The target was a gamma-glutamylcyclotransferase family protein, possibly a single domain of it, with the sequence: MHHVFVYGTLRKEQTNAHYMQSAICIADKAWTYGKLFDTNEGYPAMTYSSEEKVYGEVYEVNDDILSKLDELEEYTGNAETDLYDRITQTVYVADREIEAYVYLAQDKNMLKKVIISGDWLKYQQGK

The starting binder was a nanobody (VHH) of 113 residues: DVQLQASGGGSVQAGGSLRLSCVASQNVSDFVSMGWYRQVPGSQRERVALIRGGYKYYAGSVEGRFTISRDNAKNSIYLQMNNLKPEDSAVYYCRALNFDTYWGQGTQVTVSS

Predicted structure:
């Protein structure tokens, strides 16, 4: 089993939430250090930041679900050709820490507009 | 139950052009992404070009020479390959993703020097 932090279309009630249908949501309010961007294609992308926060959810997933997430994010482990990199990062839930996978953008051409709030759902509500 | 049929491969001299086509059995707008991958014997399949909504990606080795496009009315994607090099010789595969990944059967491209 793996822990995955999701911040965009994989979140509850978002366009790809069905990827998480058989996963266990272990935190529905979490954050990690990062900077969030709108790609202007209907999904966000995240980069690392030691100062800014990205809000999301943490799921426990098996190997099969993780493999499908890697396919969705175009992650193979080859940094030269991958759209997103999958890294392990500390995620904060209330007063505890969880080590989880996070998908970070590899192609800076995806990074169109900064989402100041760091929260994809809040950003979409304010559109 | 998704079928992808790739075509348009063949043999050309270096500097030549080919146009690959991939026809899907359902609306191509229903996929999260579609793209072209290639494989030479003994190597892993590599991403060549990808279309994901309005976003297009190209491998560095083909940037400026290859163009991916989508025609929703014909349920197709295409790969226009210009200024072909011997290094472009491979079996080219069409791929579509909508939770499950679907592959076409591949079409051989051979570029002679």
């Amino acid at each position: 089993m793996h822990h995955v932090f999701v911040y965009g279309t994989l979140r509850k009630e978002q366009t790809n939430a069905h990827y998480m249908q058989s996963a266990i949501c272990i935190a529905d309010k979490a954050w990690t250090y990062g900077k969030l961007f709108d790609t202007n294609e209907g999904y966000p992308a995240m980069t690392y930041s030691s100062e800014e926060k990205v809000y999301g959810e943490v799921y426990e997933v098996n190997d099969d679900i993780l493999s499908k997430l890697d396919e969705l994010e175009e992650y193979t482990g080859n940094a030269e050709t991958d759209l997103y990199d999958r890294i392990t990062q500390t995620v904060y839930v209330a007063d505890r820490e969880i080590e989880a996978y996070v998908y970070l953008a590899q192609d800076k051409n995806m990074l169109k507009k900064v989402i100041i709030s760091g929260d994809w759902l809040k950003y979409q509500q304010g559109k | 139950d998704v079928q992808l049929q790739a075509s348009g491969g063949g043999s050309v001299q270096a500097g030549g052009s080919l146009r690959l086509s991939c026809v899907a059995s359902q609306n191509v707008s229903d996929f999260v992404s579609m793209g072209w991958y290639r494989q030479v014997p003994g190597s892993q399949r590599e991403r060549v070009a990808l279309i994901r909504g309005g976003y297009k990606y190209y491998a560095g080795s083909v940037e400026g020479r290859f163009t991916i496009s989508r025609d929703n009315a014909k349920n197709s994607i295409y790969l226009q390959m210009n200024n072909l090099k011997p290094e472009d010789s491979a079996v080219y595969y069409c791929r579509a993703l909508n939770f499950d990944t679907y592959w076409g059967q591949g079409t051989q491209v051979t570029v002679s020097s």

The site combined helical target residues, including His18, Tyr19, Lys68, Glu71, Leu72 and Met110, with loop residues such as Glu41, Tyr43, Glu74, Thr81, Leu83 and Asp107. In the starting complex, the binder's Ser33 (CDR1), Tyr37 and Arg47 (framework) and Arg95 (CDR3) made polar contacts with target Glu74. CDR2 lay against the target's Glu41, Tyr43 and Leu83, and CDR3 against its His18, Tyr19, Lys68 and Glu71. Numbering ran sequentially along each chain and followed no antibody scheme. All structures and effects described here were computed, and none was measured experimentally.

In the first trial, binder Arg52 in CDR2 was changed to Tyr, and computed binding went up. The arginine had packed against target Tyr43 and hydrogen-bonded to the backbone of Leu72. The tyrosine kept both interactions, added a hydrogen bond from its own backbone to Tyr43, and also lay against Leu72, Glu74 and Leu83. Its ring probably filled this partly hydrophobic space better while still offering a polar tip. The variant became the working design.

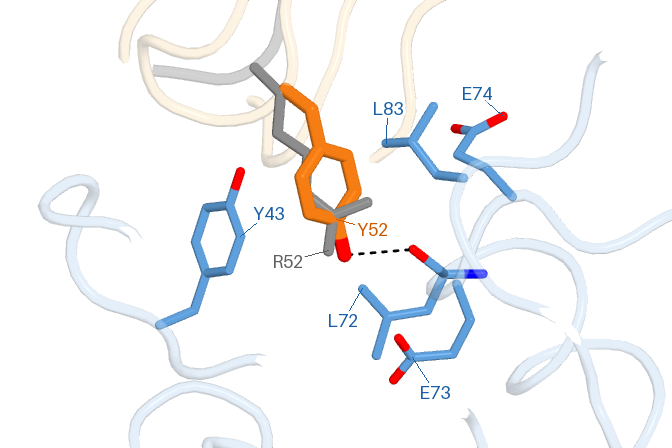
Arg52 to Tyr beside target Tyr43, Leu72, Glu74 and Leu83, with the old side chain in gray, the new one in orange and target residues in blue. Throughout, dashed lines are the polar contacts of just the one model drawn; only those that persist from model to model count as bonds in the text.

Changing Tyr55 to His, also in CDR2, left predicted binding about the same. The tyrosine had rested on target Asp107, Asn109 and Met110 and hydrogen-bonded to Asp107, whereas the histidine met Glu41 and hydrogen-bonded to Tyr43. Elsewhere, binder Ser33 and Tyr37 lost their bonds to Glu74, and Asn98 gained one to target His18. The gains may have offset the losses, and the working design kept Tyr55.

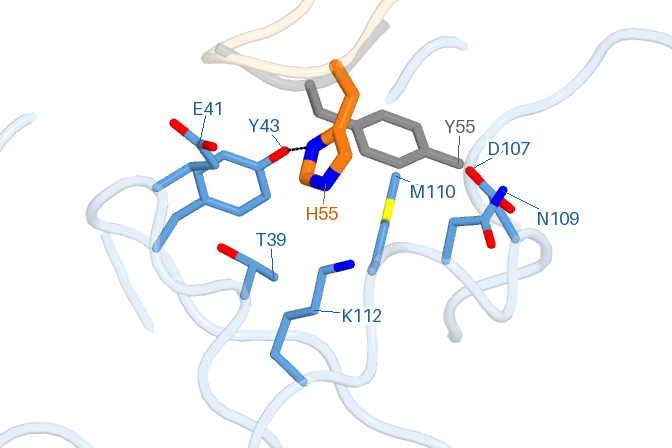
Tyr55 to His, with target Glu41, Tyr43, Asp107, Asn109 and Met110.

The substitution of Arg95 to His in CDR3 was predicted to diminish binding greatly and was not retained. The arginine had formed a salt bridge with target Glu74. Histidine is shorter and mostly uncharged at neutral pH, so it probably could not replace that pairing, although the variant gave no reliable complex in which to check.

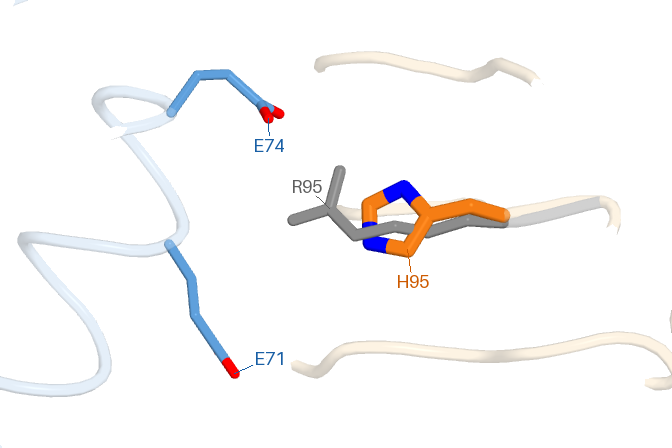
Arg95 to His, laid onto the earlier design's pose, with target Glu71 and Glu74.

With Phe99 changed to Tyr in CDR3, computed binding was essentially unchanged. Both residues packed against target Tyr19 and Lys68 and bonded to them through the binder backbone, although the tyrosine no longer touched His18. The added hydroxyl found no partner and apparently offered no advantage, so Phe99 stayed.

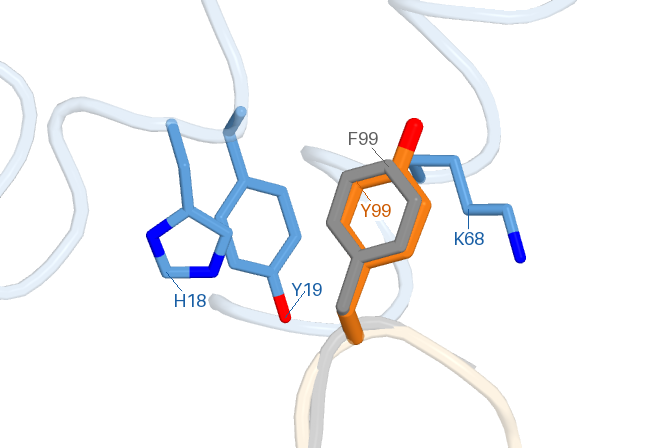
Phe99 to Tyr near target His18, Tyr19 and Lys68.

Replacing Thr101 with Gly in CDR3 was expected to hurt binding. The threonine had hydrogen-bonded to target Glu71, and the glycine made no persistent contact. Binder Arg95 gained a salt bridge to Glu71, while Tyr57 stopped packing on target Thr81. The new bridge did not appear to make up for the missing hydroxyl, and glycine may also have loosened the loop. The threonine was kept.

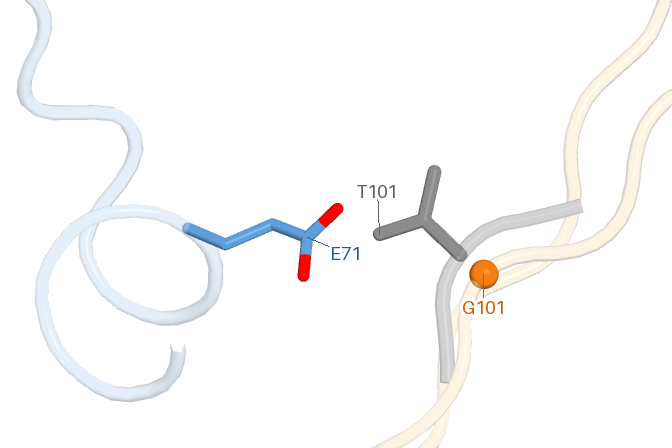
Thr101 to Gly, with target Glu71.

When Gly54 in CDR2 was changed to Thr, computed binding fell sharply. The glycine had hydrogen-bonded through its backbone to target Glu41, and the variant could not be placed on the target with confidence. Glycine permits backbone angles that are difficult for a β-branched residue, so the threonine may have distorted the loop. It was discarded.

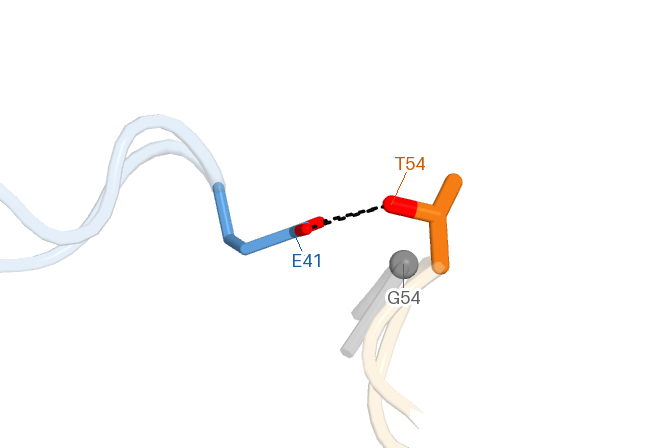
Gly54 to Thr, with target Glu41.

The next trial changed Tyr57 to Ala in CDR2 and was predicted to boost binding. The tyrosine had hydrogen-bonded to the backbone of target Glu80 and Thr81 and packed on Thr81 and Leu83, whereas the alanine only grazed Leu83 and Asp107. Binder Arg47 now packed on Thr81 and Tyr55 on Leu83, although Tyr37 lost its bond to Glu74 and Arg47 its packing there. Removing the ring may have let these neighbors settle against the target. Ala57 joined Tyr52 in the working design.

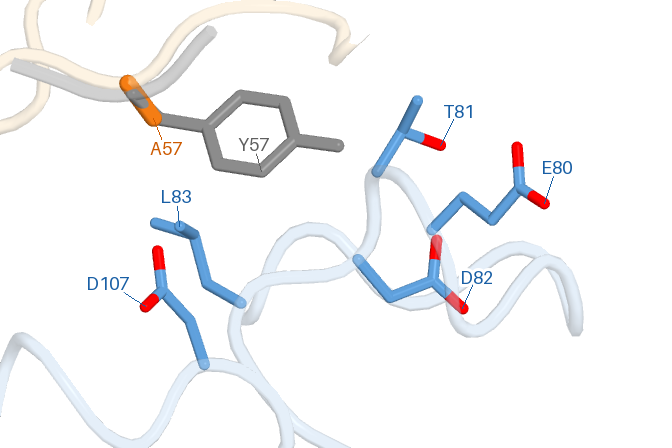
Tyr57 to Ala beside target Glu80, Thr81, Leu83 and Asp107.

Changing Phe99 to Asp was expected to hurt binding severely and was not carried forward. No dependable complex emerged to compare with the phenylalanine's packing on target His18, Tyr19 and Lys68. Since tyrosine had been tolerated here, the likely cause was the exchange of an aromatic surface for a small carboxylate that is costly to bury, even near a lysine.

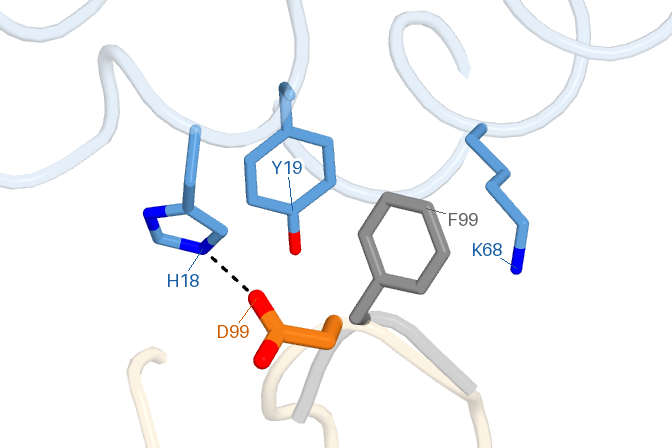
Phe99 to Asp, with target His18, Tyr19 and Lys68.

The substitution of Leu50 to Tyr in CDR2 made little difference to computed binding. The leucine had packed on target Glu74 and Leu83. The tyrosine stayed against Glu74 and hydrogen-bonded to the backbone of Thr81 and Leu83, and binder Arg47 gained polar contacts, including a salt bridge to target Asp82. However, Tyr52 lost its backbone bond to Tyr43, and Tyr55 its contact with Asn109. New polar contacts must repay the cost of displacing water, which may explain why they brought no net gain. Leu50 remained.

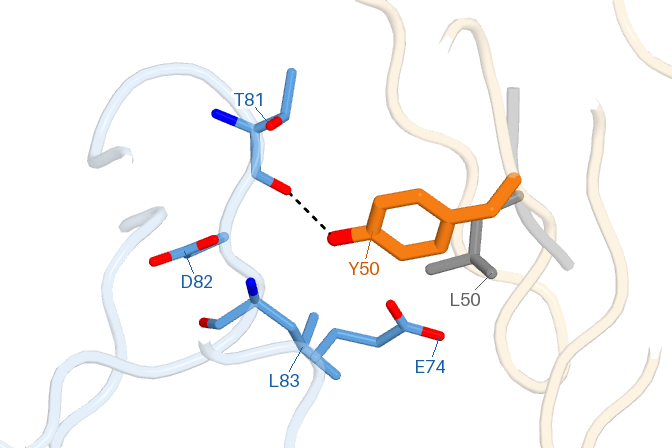
Leu50 to Tyr near target Glu74, Thr81, Asp82 and Leu83.

Computed binding dropped steeply when Tyr52 was changed to Trp. The tryptophan still touched target Tyr43 and Leu83 and reached Tyr84 and Met110, but it gave up the packing on Leu72 and Glu74 and the hydrogen bond to the Leu72 backbone. Binder Arg47 and Tyr55 also lost packing on target Thr81 and Asn109, respectively. The larger ring system seemed unable to sit where the tyrosine had, and Tyr52 was kept.

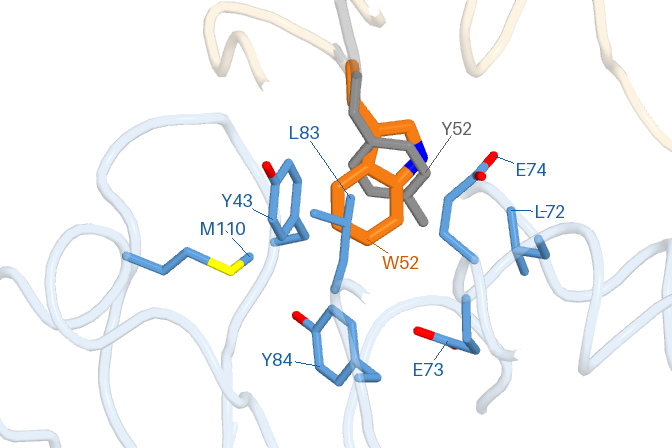
Tyr52 to Trp among target Tyr43, Leu72, Glu74, Leu83, Tyr84 and Met110.

Changing Gly53 to Tyr in CDR2 was predicted to boost binding greatly. The glycine had made no steady contact, whereas the tyrosine packed against target Tyr43 and hydrogen-bonded to Asn16. Binder Leu50 lost its contact with Leu83, and Tyr52 its backbone bond to Tyr43. Those losses were apparently outweighed by covering an unused part of the site with an aromatic ring and a polar group. Tyr53 entered the working design alongside Tyr52 and Ala57.

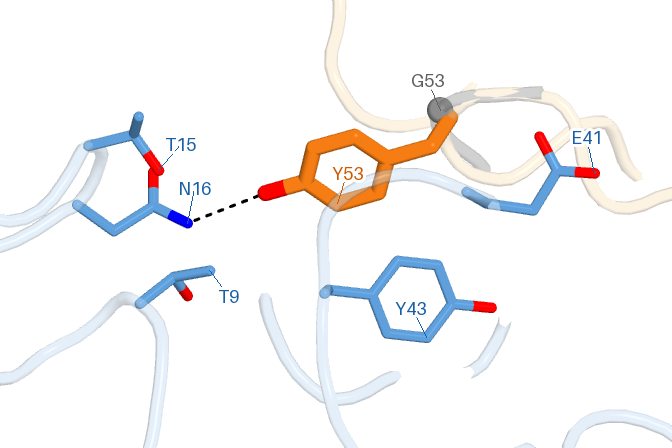
Gly53 to Tyr, with target Thr9, Thr15, Asn16, Glu41 and Tyr43.

In the trial of Tyr55 to Phe, predicted binding held about level. The phenylalanine preserved the packing on target Leu83, Asp107, Asn109 and Met110 and lacked only the hydrogen bond to Asp107. This suggested that the ring mattered more than its hydroxyl. The working design was left as it was.

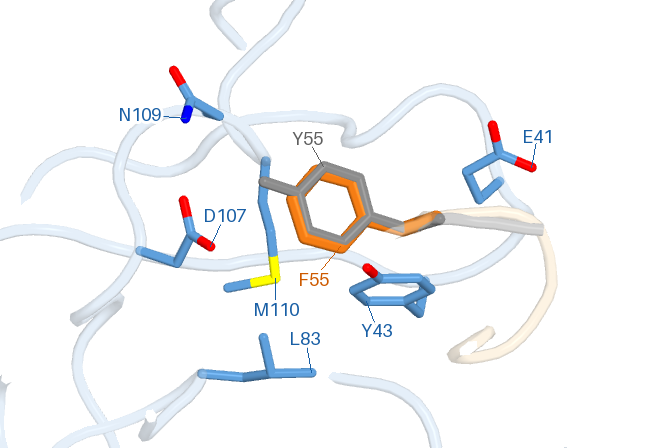
Tyr55 to Phe beside target Leu83, Asp107, Asn109 and Met110.

Replacing Ser33 with Tyr in CDR1 sent computed binding down by a wide margin. The serine had hydrogen-bonded to target Glu74, while the tyrosine merely packed against it. Binder Leu50 and Tyr52 both lost contact with Glu74, and Phe99 with His18, despite new polar contacts from Arg95 and Asn98. The ring probably crowded the residues gathered around the glutamate, and it was not adopted.

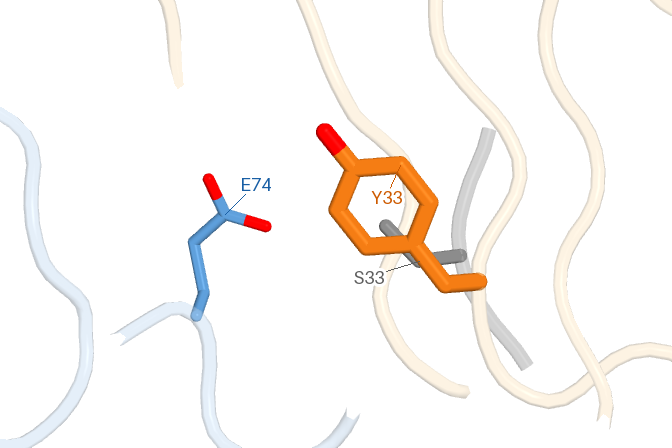
Ser33 to Tyr, with target Glu74.

The substitution of Ala57 to Leu was expected to hurt binding. The leucine packed on target Leu83, which the alanine had only brushed, and no other contact changed, so the contacts alone did not explain the decline. Together with the earlier result for tyrosine, it suggested that this position had little room for bulk. Ala57 was retained.

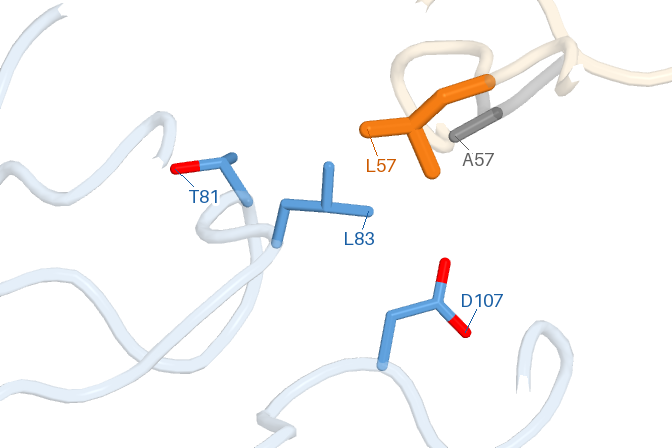
Ala57 to Leu near target Thr81, Leu83 and Asp107.

When Tyr55 was changed to Ser, computed binding went down heavily. The packing on target Leu83, Asp107, Asn109 and Met110 disappeared along with the bond to Asp107, and the serine made only glancing contact with Glu41 and Tyr43. Binder Leu50 regained Leu83, apparently to little effect. Histidine and phenylalanine had both been tolerated, so the position seemed to need a ring large enough to rest on the target. Tyr55 stayed.

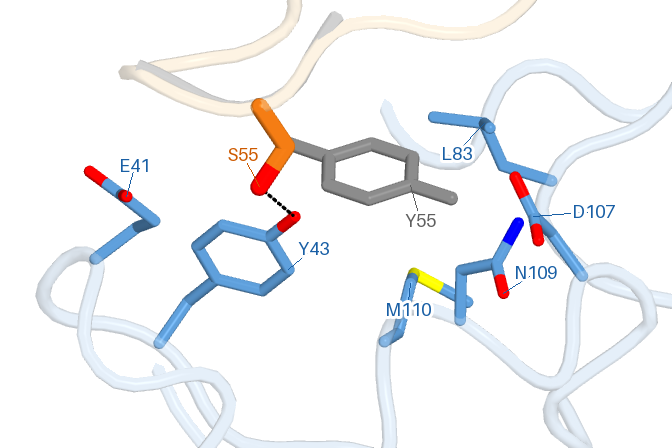
Tyr55 to Ser, with target Glu41, Tyr43, Leu83, Asp107, Asn109 and Met110.

Changing Ser33 to Asp was predicted to diminish binding strongly. The serine's hydrogen bond to target Glu74 was replaced by a close approach between two negative charges, which probably repelled each other. Taken with the tyrosine variant, this pointed to a need for a small, uncharged side chain, and the serine was kept.

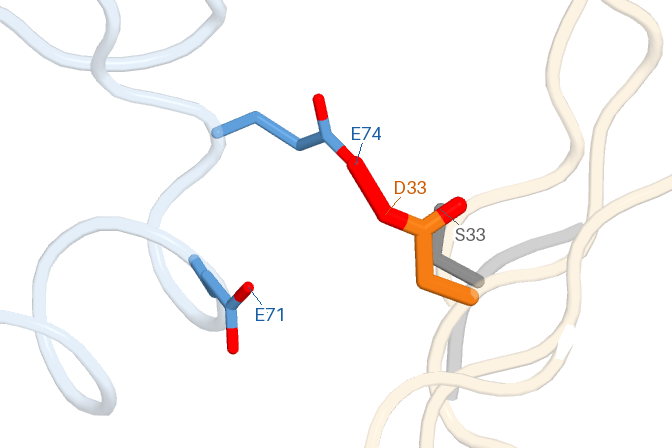
Ser33 to Asp beside target Glu71 and Glu74.

A large fall in computed binding followed the substitution of Tyr52 to Thr. The threonine touched only target Tyr43, losing the packing on Leu72, Glu74 and Leu83 and the bond to the Leu72 backbone. Binder Ser33 also lost its bond to Glu74, and Phe99 its contact with His18, while Tyr53 and Asn98 made new contacts. Threonine was probably too short, and like tryptophan it failed to engage Leu72, which both arginine and tyrosine had done. The working design kept Tyr52.

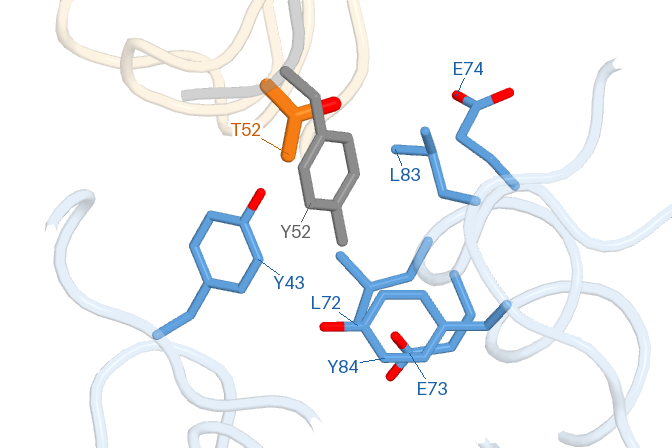
Tyr52 to Thr among target Tyr43, Leu72, Glu74 and Leu83.

Replacing Gly54 with His was expected to hurt binding and was not retained. The backbone hydrogen bond to target Glu41 survived, and binder Tyr55 gained packing on that residue, so no lost contact accounted for the result. As with threonine, though less severely, a side chain here may have strained a loop shape that suited glycine.

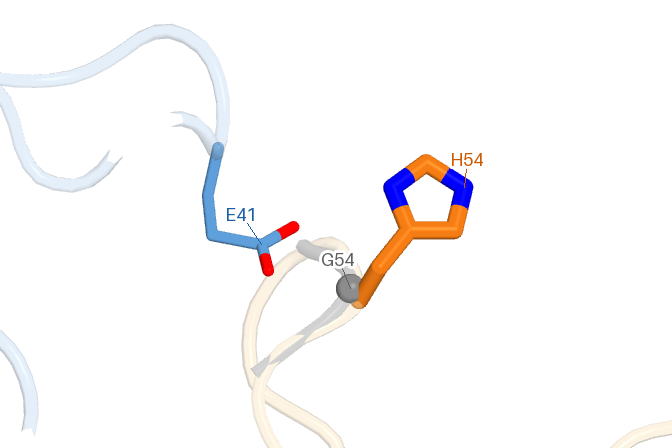
Gly54 to His, with target Glu41.

The best design overall carried Arg52 to Tyr, Gly53 to Tyr and Tyr57 to Ala, all in CDR2. Its computed binding was far above that of the starting nanobody, and its interface was predicted with confidence. Its sequence was: DVQLQASGGGSVQAGGSLRLSCVASQNVSDFVSMGWYRQVPGSQRERVALIYYGYKAYAGSVEGRFTISRDNAKNSIYLQMNNLKPEDSAVYYCRALNFDTYWGQGTQVTVSS

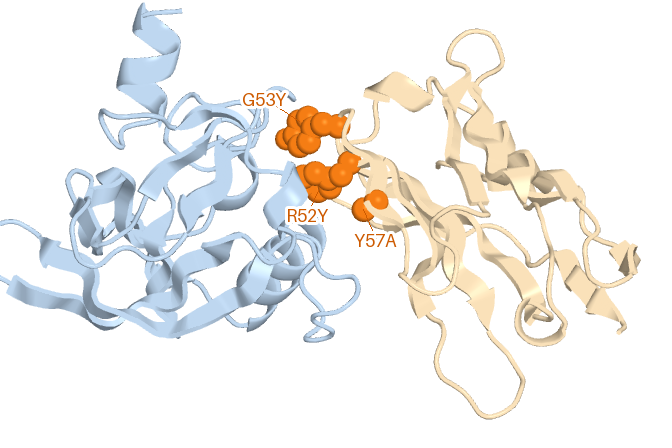
The whole final complex, with the target in pale blue, the binder in pale orange and the side chains that differ from the start as orange spheres.

For this target, the predictions favored an aromatic CDR2. Binder Tyr52 fitted among target Tyr43, Leu72, Glu74 and Leu83 and reached the Leu72 backbone, while Tyr53 covered Tyr43 and bonded to Asn16. Position 55 needed a ring, with the hydroxyl optional, and these residues were best accompanied by glycine at 54 and a small side chain at 57. Target Glu74 was well served by the small, neutral Ser33 and the positive Arg95, with Arg47 forming a further salt bridge that was not tested by substitution. In CDR3, the predictions also favored an aromatic residue at 99 against target Tyr19 and Lys68, and threonine at 101 to bond with Glu71. They argued against acidic residues at 33 and 99, bulk at 33 and 57, tryptophan or a short side chain at 52, serine at 55, and replacing Gly54, Arg95 or Thr101 with the residues tried.